# Shaping a nanobody against UPF0145 protein CTC_01500

How does a binder cover a surface where oily and charged side chains lie close together? Burying hydrophobic groups is generally favorable, but stripping water from a charge is costly unless a partner takes its place. The bacterial UPF0145 protein CTC_01500 poses this problem at a site built from helices, a strand and a loop.

Target sequence: MILSNLSYIDNKELETINIVEGVCVFSKNVGKDIMASFKNVVGGEIKSYSEMVRDVKDTAVKKMVEEAKNLGADAVINIRYAMTSMSQGSTLAVIVSGTAVKVKGE

Starting nanobody: QVQLVESGGGLVQPGGRLRLSCAASGFTEDIIAMQWYRQSPGTERELVAAIRISSGRTDYGDSVKGRFTISRDNAKTTVYLEMNSLKPEDTATYYCSAALFQRKYWGRGTQVTVSS

Structure prediction before any mutation:
């Protein structure tokens, strides 16, 4: 599956299928627990935060890609990320969206 | 039915070695991190060791650093705690836990006793 944040793929003609999205939601309390388990040796709190954000983002992307595969897509273009908090800050959500496309002639 | 099952506890002499295992089954979502905790009667539960599942990054409680090693198998369904140079102070019930994005699961625990 080709993933891009551009509206095109070099030297390819694309057919639009549909919008696709992935959402990952995580608990602040579990996030704190995981971060507390790894007292930092280097980079400290910052490294633990970046690892957590990557895990959440990768999970959201994985869900979006699964949706695109179920639609028979060859690629997802126009990829965008959003993060928001809910439940008065006790819950965080990462949303990723893109356009599922088919490469013509393939 | 999600399960965490610890094994490998027992009675060992001071200076001895033990290897604990925690087998994870029934999980349909990705496990982010797994930990070992221990608790003696009348004390608070203490973090012993932790591993991030995707990266393999580890960390340890100060009291066990250099003596204990956490690891996981290639299938990432079992974590281990290799305990070396055991002391009477290591006597406790050892619990495995698995942290997912929205909740944490606990095993039932396994007893480790370090005594002559």
């Amino acid at each position: 599956m080709i993933l891009s944040n551009l509206s095109y793929i070099d030297n390819k003609e694309l057919e639009t299928i549909n919008i696709v999205e992935g959402v990952c939601v995580f608990s602040k309390n579990v996030g704190k627990d995981i971060m507390a388990s790894f007292k930092n040796v280097v980079g400290g709190e910052i490294k633990s935060y970046s690892e957590m954000v990557r895990d959440v983002k990768d999970t959201a992307v994985k869900k979006m890609v699964e949706e695109a595969k179920n639609l028979g897509a060859d690629a997802v273009i126009n990829i965008r990320y959003a993060m928001t908090s809910m439940s008065q800050g006790s819950t965080l959500a990462v949303i990723v969206s893109g356009t599922a496309v088919k490469v013509k002639g393939e | 039915q999600v399960q965490l099952v610890e094994s490998g506890g027992g009675l060992v002499q001071p200076g001895g070695r033990l290897r604990l295992s925690c087998a994870a089954s029934g999980f349909t979502e990705d496990i982010i991190a797994m930990q070992w905790y221990r608790q003696s009667p009348g004390t608070e539960r203490e973090l012993v060791a932790a591993i991030r599942i995707s990266s393999g990054r580890t960390d340890y409680g100060d009291s066990v650093k250099g003596r204990f090693t956490i690891s996981r198998d290639n299938a990432k369904t079992t974590v281990y705690l290799e305990m070396n140079s055991l002391k009477p102070e290591d006597t406790a019930t050892y619990y495995c836990s698995a942290a997912l994005f929205q909740r944490k699961y606990w095993g039932r625990g396994t007893q480790v006793t370090v005594s002559s």

Every structure here, like every rise, fall or standstill in binding, is computed rather than measured. Numbering runs sequentially along each chain, not by an antibody scheme, and residues belong to the nanobody unless marked as the target's. Each round mutates the parent, the best design so far.

## Round 1: p.Arg103Phe

Would the p.Arg103Phe variant bind less well than the parent?

Prediction: No, about as well, so the parent stays. Either side chain at this CDR3 position only grazes target Val30, which may be why trading a charge for a ring matters little.

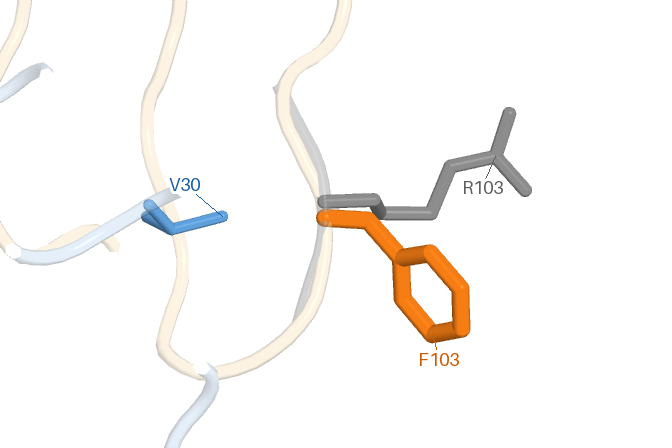
The p.Arg103Phe site, with the old side chain gray, the new one orange and target Val30 blue. Throughout, dashed lines are the polar contacts of just the one model drawn; the text counts only contacts that most of the models share.

## Round 2: p.Ala99Val

Which direction does binding move with p.Ala99Val?

Prediction: Upward, and the variant becomes the parent. Like alanine, this CDR3 valine rests against target Ile34, and its extra methyl groups probably fill that hydrophobic space better. Elsewhere, Gln102 meets target Val25, while Ala50 leaves target Ser37.

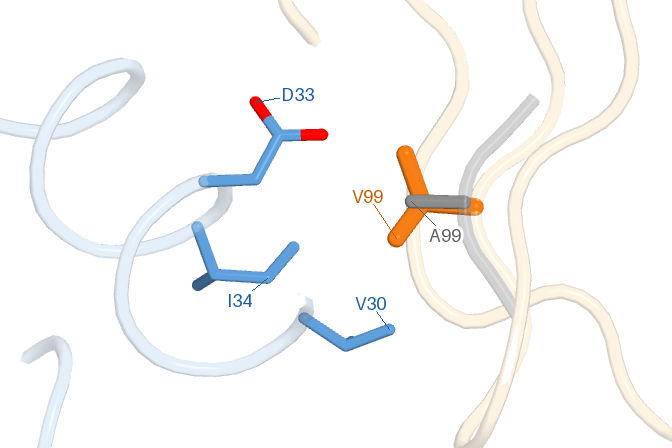
The p.Ala99Val site with target Val30, Asp33 and Ile34.

## Round 3: p.Leu100Ile

Is p.Leu100Ile a gain, a loss or neutral for binding?

Prediction: A loss, so leucine stays. Leu100 in CDR3 brushes target Val30, whereas isoleucine finds no lasting contact. So small a difference does not readily explain the result.

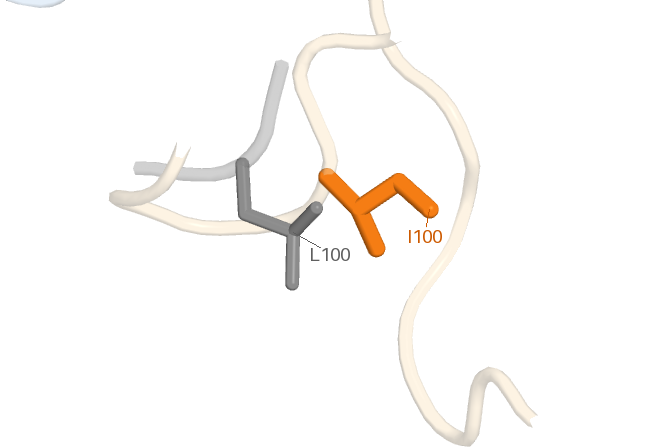
The p.Leu100Ile site, with no target residue near enough to draw.

## Round 4: p.Ala50Met

Would p.Ala50Met weaken binding relative to the parent?

Prediction: Yes, greatly, and it is dropped. Ala50 in CDR2 lies against target Phe38. With methionine, the complex cannot be modelled reliably, possibly because a long side chain has no room there.

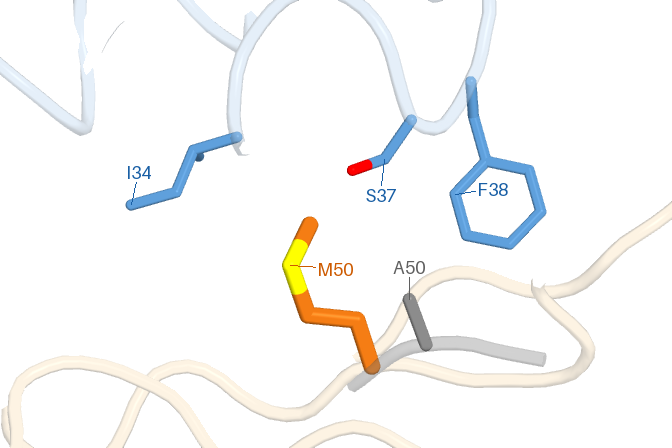
The p.Ala50Met site with target Ile34, Ser37 and Phe38.

## Round 5: p.Ala50Leu

Which way does binding go with p.Ala50Leu?

Prediction: Sharply downward, so alanine remains. Again no dependable binding arrangement emerges. Leucine and methionine both suit aromatic neighbors chemically, so size is the likely obstacle beside target Phe38.

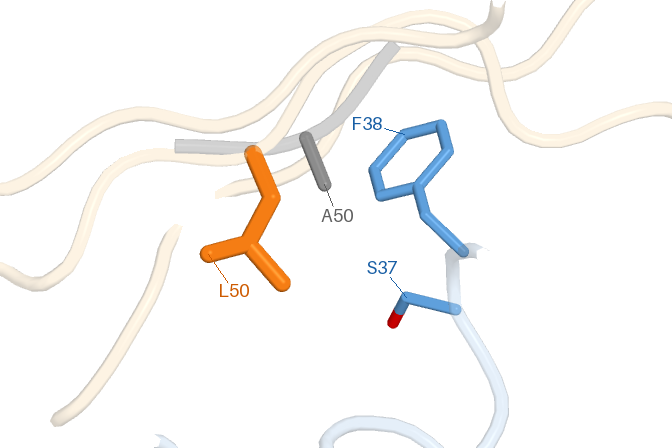
The p.Ala50Leu site with target Ser37 and Phe38.

## Round 6: p.Gln35Arg

Does p.Gln35Arg count as a gain, a loss or neutral?

Prediction: A loss, and glutamine stays. Gln35 in CDR1 hydrogen-bonds to target Asp33 and Ser37. Arginine keeps the serine bond and forms a salt bridge with the aspartate, but framework Tyr37 loses its bond to that aspartate, and Arg57 parts from target Lys47. The longer side chain may disturb its neighbors more than the charge pair repays.

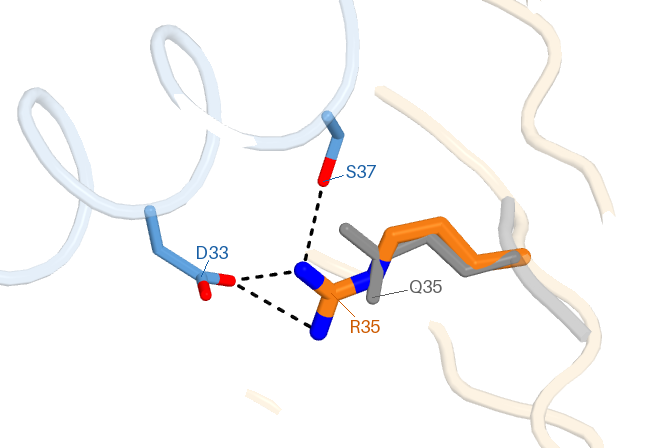
The p.Gln35Arg site with target Asp33 and Ser37.

## Round 7: p.Arg52Met

Would the p.Arg52Met variant bind less well than the parent?

Prediction: No, it would bind better, and it is the new parent. Arg52 in CDR2 leans on target Phe38 and forms salt bridges with target Glu51 and Asp55. Methionine gives up the bridges and nestles among target Ile34, Phe38, Ser48 and Glu51. Meanwhile, Ile32 reaches target Met52 and Ser55 hydrogen-bonds to target Glu51, although Tyr37 releases target Asp33. A flexible, uncharged chain seems to suit this partly oily spot, with serine tending the acid nearby.

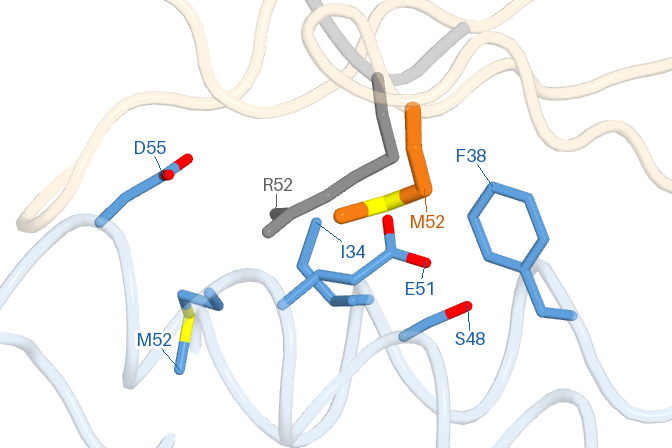
The p.Arg52Met site with target Ile34, Phe38, Ser48, Glu51, Met52 and Asp55.

## Round 8: p.Arg57Tyr

Which direction does binding take with p.Arg57Tyr?

Prediction: Steeply downward, so the parent stands. Arg57 in CDR2 lies along target Lys47 and forms a salt bridge with target Glu51. Tyrosine touches target Gly44 instead, and the nanobody's Met52 also loses target Glu51. The missing charge pair is a plausible cause.

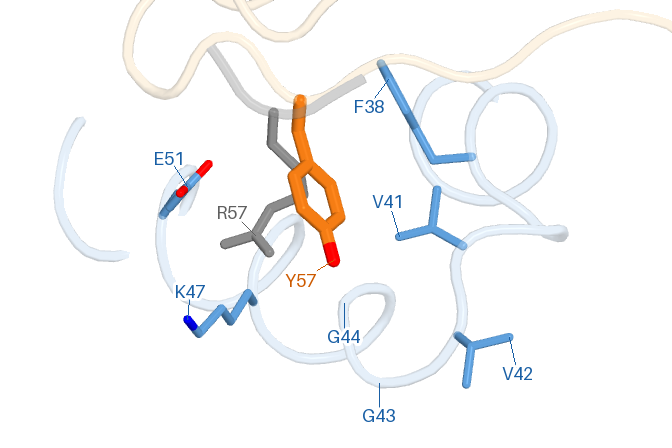
The p.Arg57Tyr site with target Phe38, Gly44, Lys47 and Glu51.

## Round 9: p.Asp59Tyr and p.Arg103Ile

Together, are p.Asp59Tyr and p.Arg103Ile a gain, a loss or neutral?

Prediction: A large loss, and neither is kept. Asp59 in CDR2 hydrogen-bonds to the backbone of target Lys39, Asn40 and Val41, while Arg103 hardly reaches target Val30. The variant cannot be placed on the target with any certainty. Losing the hold on that loop is the likelier cause, but the two mutations are not tested separately.

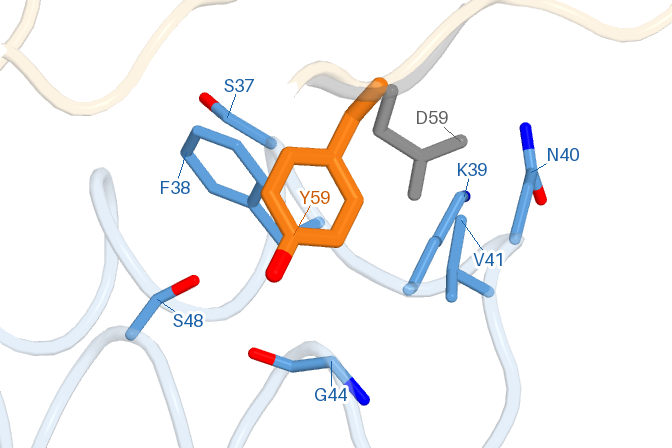
The p.Asp59Tyr site, laid onto the parent's pose, with target Phe38, Lys39, Asn40 and Val41.

## Round 10: p.Arg57Asp

Would p.Arg57Asp leave binding weaker than the parent's?

Prediction: Yes, much weaker, and it is discarded. Aspartate forms a salt bridge with target Lys47 but puts a negative charge beside target Glu51, arginine's former partner. Turning that attraction into repulsion probably outweighs the new bridge.

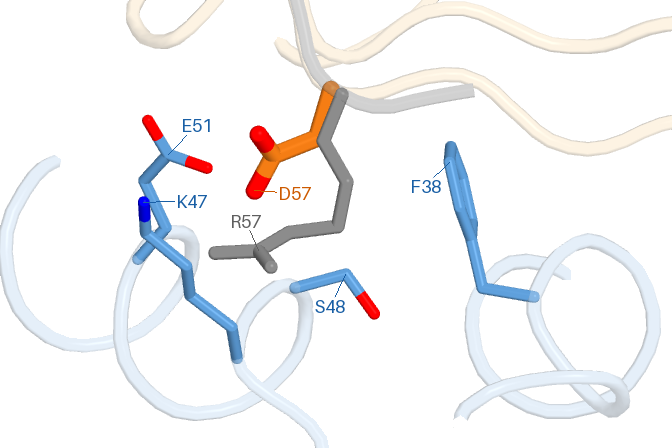
The p.Arg57Asp site with target Phe38, Lys47, Ser48 and Glu51.

## Round 11: p.Arg57Asn

Where does binding move with p.Arg57Asn?

Prediction: Far downward, so arginine stays. Neutral asparagine merely skims target Phe38 and Glu51, so repulsion alone cannot explain this position. All three replacements lose the salt bridge to target Glu51, suggesting that a long, positive side chain is what counts. Each also restores the bond from Tyr37 to target Asp33, which fails to compensate.

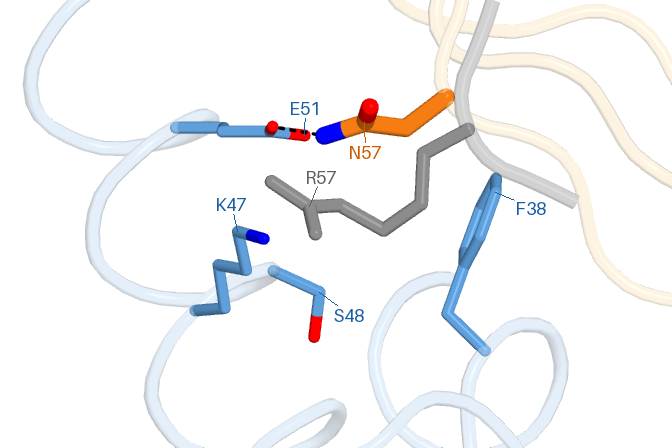
The p.Arg57Asn site with target Phe38, Lys47, Ser48 and Glu51.

## Round 12: p.Asp30Val and p.Phe101Pro

Is the pairing of p.Asp30Val and p.Phe101Pro a gain, a loss or neutral?

Prediction: A gain, and both enter the parent. In CDR1, Asp30 has no persistent partner, while valine lightly touches target Asp55 and Thr59. In CDR3, proline gives up phenylalanine's contacts with those same residues but keeps target Cys24, Phe26 and Val56, plus the backbone hydrogen bond with target Ser27. Ile32 also gains contact with target Ile34. Proline may stiffen the loop, and valine removes a negative charge near an acid, but neither can be credited alone.

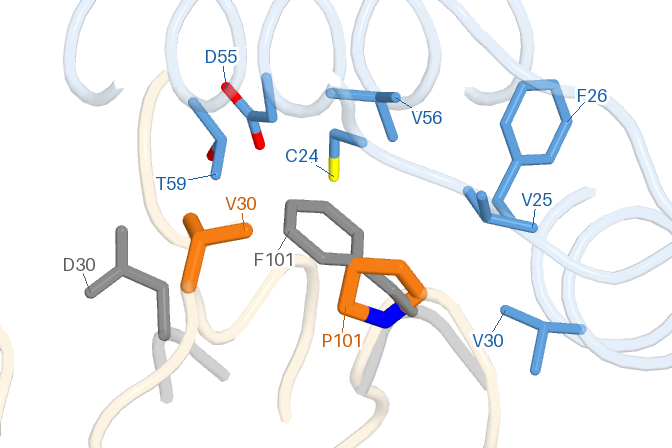
The p.Phe101Pro and p.Asp30Val sites with target Cys24, Phe26, Asp55, Val56 and Thr59.

## Round 13: p.Val30Asn

Would the p.Val30Asn nanobody bind less well than the parent?

Prediction: Yes, less well, so valine is retained. Asparagine loses the light touch on target Asp55 and Thr59. Since it too is uncharged, valine's shape or oiliness may matter, though such faint contacts explain little.

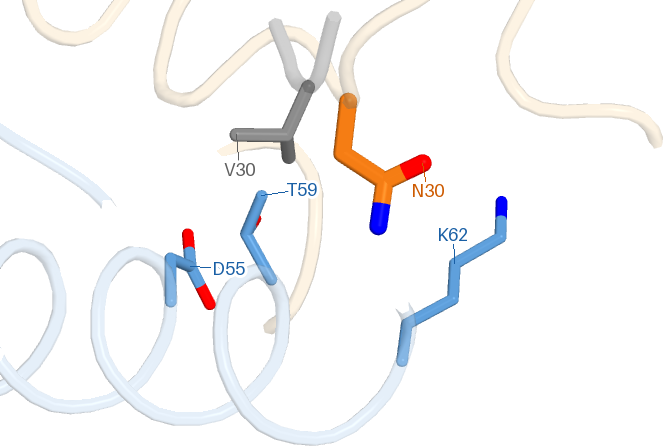
The p.Val30Asn site with target Asp55, Thr59 and Lys62.

## Round 14: p.Glu29Asp

Which direction does binding move with p.Glu29Asp?

Prediction: Nowhere; it stays about flat, and the parent is unchanged. Shortening this CDR1 acid swaps a glancing contact with target Cys24 for one with target Thr59, as might be expected at the rim of an interface.

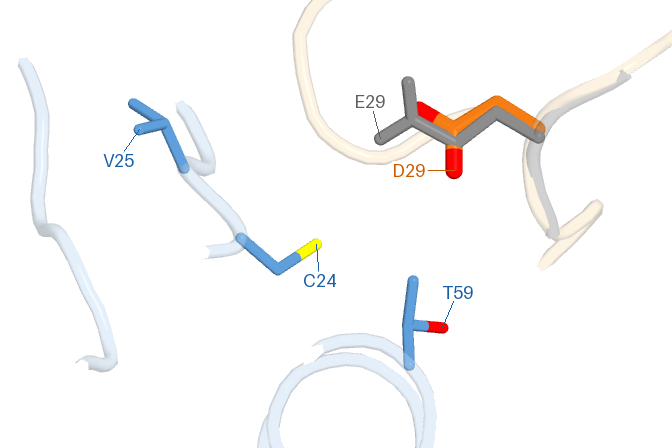
The p.Glu29Asp site with target Cys24, Val25 and Thr59.

## Round 15: p.Pro101Tyr

Which label fits p.Pro101Tyr: gain, loss or neutral?

Prediction: Loss, so proline stays. Tyrosine keeps proline's partners and adds hydrogen bonds to target Thr59 and the backbone of target Asp55. However, Ser54 loses its bond to that aspartate, and Arg57 lies less snugly against target Glu51. The larger ring may unsettle CDR2, or the loop may miss proline's rigidity.

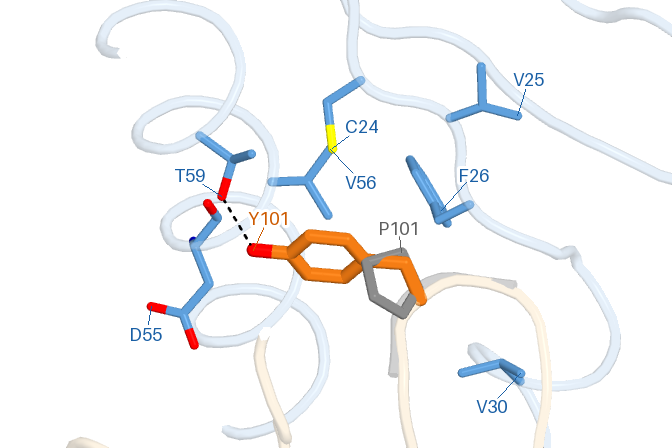
The p.Pro101Tyr site with target Cys24, Phe26, Asp55, Val56 and Thr59.

## Round 16: p.Ser54Ile

Would p.Ser54Ile loosen the parent's hold on the target?

Prediction: No, it would hold about as well, and serine is kept. This CDR2 position trades a hydrogen bond to target Asp55 for packing against it. The two appear roughly interchangeable here.

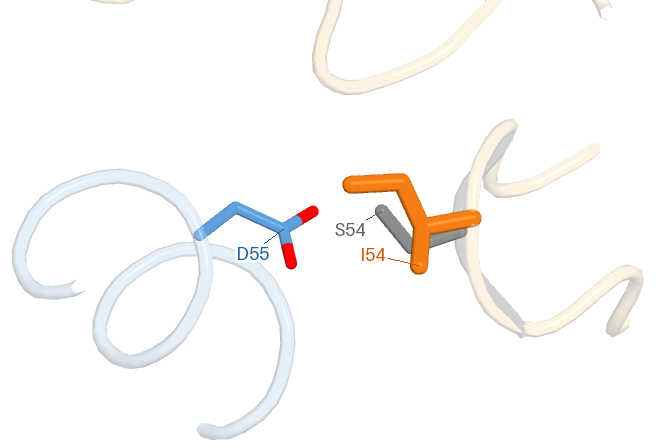
The p.Ser54Ile site with target Asp55.

## Round 17: p.Ser54Ala and p.Ser55Glu

Which way does binding shift with p.Ser54Ala and p.Ser55Glu?

Prediction: Downward, and both are dropped. The CDR2 serines hydrogen-bond to target Asp55 and Glu51, respectively. Those bonds vanish, and glutamate brings its negative charge close to both acids. Repulsion is a reasonable suspect, since position 54 tolerates isoleucine, but neither mutation is isolated.

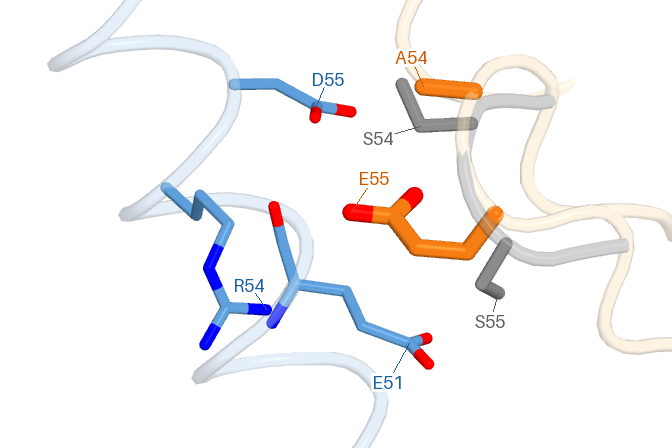
The p.Ser55Glu and p.Ser54Ala sites with target Glu51, Arg54 and Asp55.

## Round 18: p.Ile51Val

Is p.Ile51Val a gain, a loss or neutral for binding?

Prediction: Neutral, so the parent carries on. Both side chains at this CDR2 position scarcely meet target Phe38, and the missing methyl group apparently contributes little.

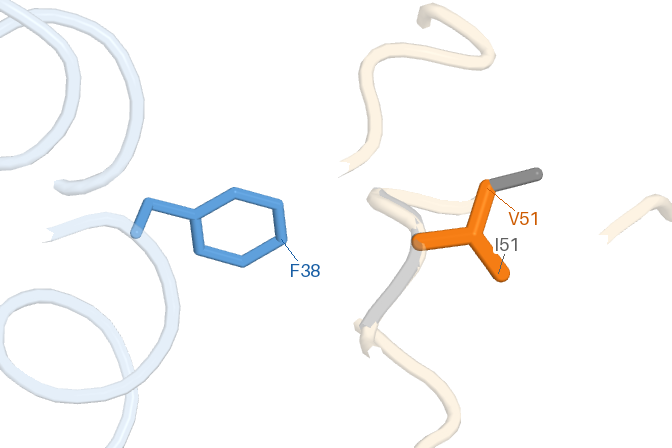
The p.Ile51Val site with target Phe38.

## Round 19: p.Met52Leu and p.Pro101Tyr

Would a nanobody with p.Met52Leu and p.Pro101Tyr bind less well than the parent?

Prediction: Yes, far less well, and neither is adopted. Leucine retains target Phe38 but loses target Ile34, Ser48 and Glu51. Tyrosine leaves target Cys24 and picks up target Met52 and Asp55. Ile32 separates from target Met52, and Ser54 and Ser55 lose their hydrogen bonds, though Glu29 gains a salt bridge with target Lys63. Tyrosine alone does less harm, suggesting that branched leucine cannot match methionine's reach, at least in this combination.

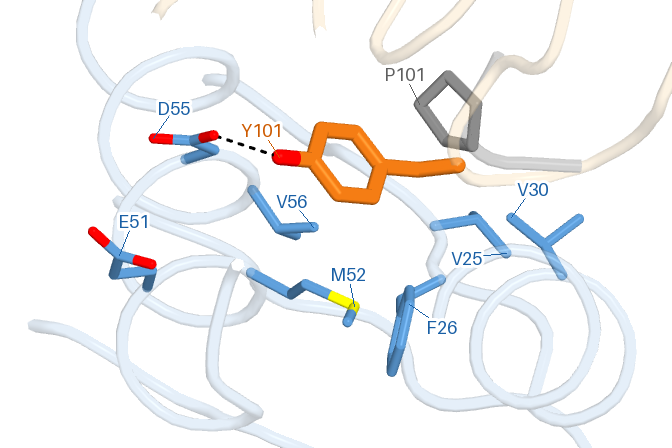
The p.Pro101Tyr site with target Phe26, Glu51, Met52, Asp55 and Val56.

## The resulting design

The best design comes from round 12 and carries p.Asp30Val, p.Arg52Met, p.Ala99Val and p.Phe101Pro. It is predicted to bind far better than the starting nanobody, and its interface is modelled with confidence.

Final sequence: QVQLVESGGGLVQPGGRLRLSCAASGFTEVIIAMQWYRQSPGTERELVAAIMISSGRTDYGDSVKGRFTISRDNAKTTVYLEMNSLKPEDTATYYCSAVLPQRKYWGRGTQVTVSS

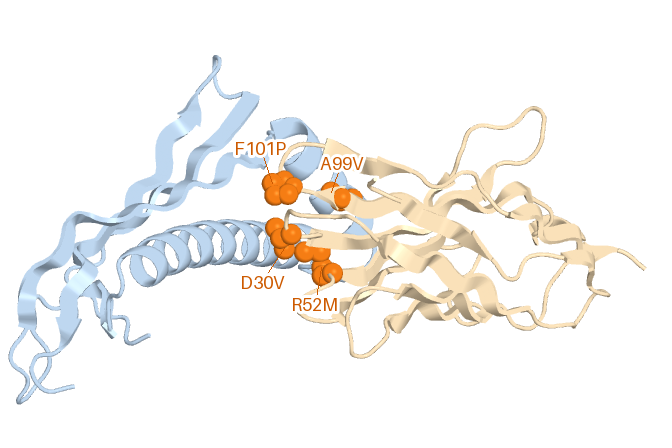
The whole final complex, with the target pale blue, the nanobody pale orange and the side chains that differ from the start as orange spheres.

## What this target wants from a binder

The predictions favor carefully sized hydrophobic side chains over target Ile34 and Phe38: valine at 99, flexible methionine at 52 and small alanine at 50. Near the target's strand, they prefer proline to tyrosine at 101, accompanied by valine at 30.

Around that center, they favor matched polar partners: Arg57 for target Glu51, Gln35 for target Asp33 and Ser37, and probably Asp59 for the backbone of target Lys39 to Val41. Ile32 adds hydrophobic packing and Lys104 a salt bridge to target Asp33, though neither is tested. Positions 29, 51, 54 and 103 each tolerate the single mutation tried there.

The predictions argue against bulk at 50, removing the positive charge at 57 and, less certainly, an acid at 55 or leucine at 52. They also caution against prizing a new salt bridge or hydrogen bond for its own sake, since Arg35, Asp57 and Tyr101 all make such bonds yet lower the expected binding.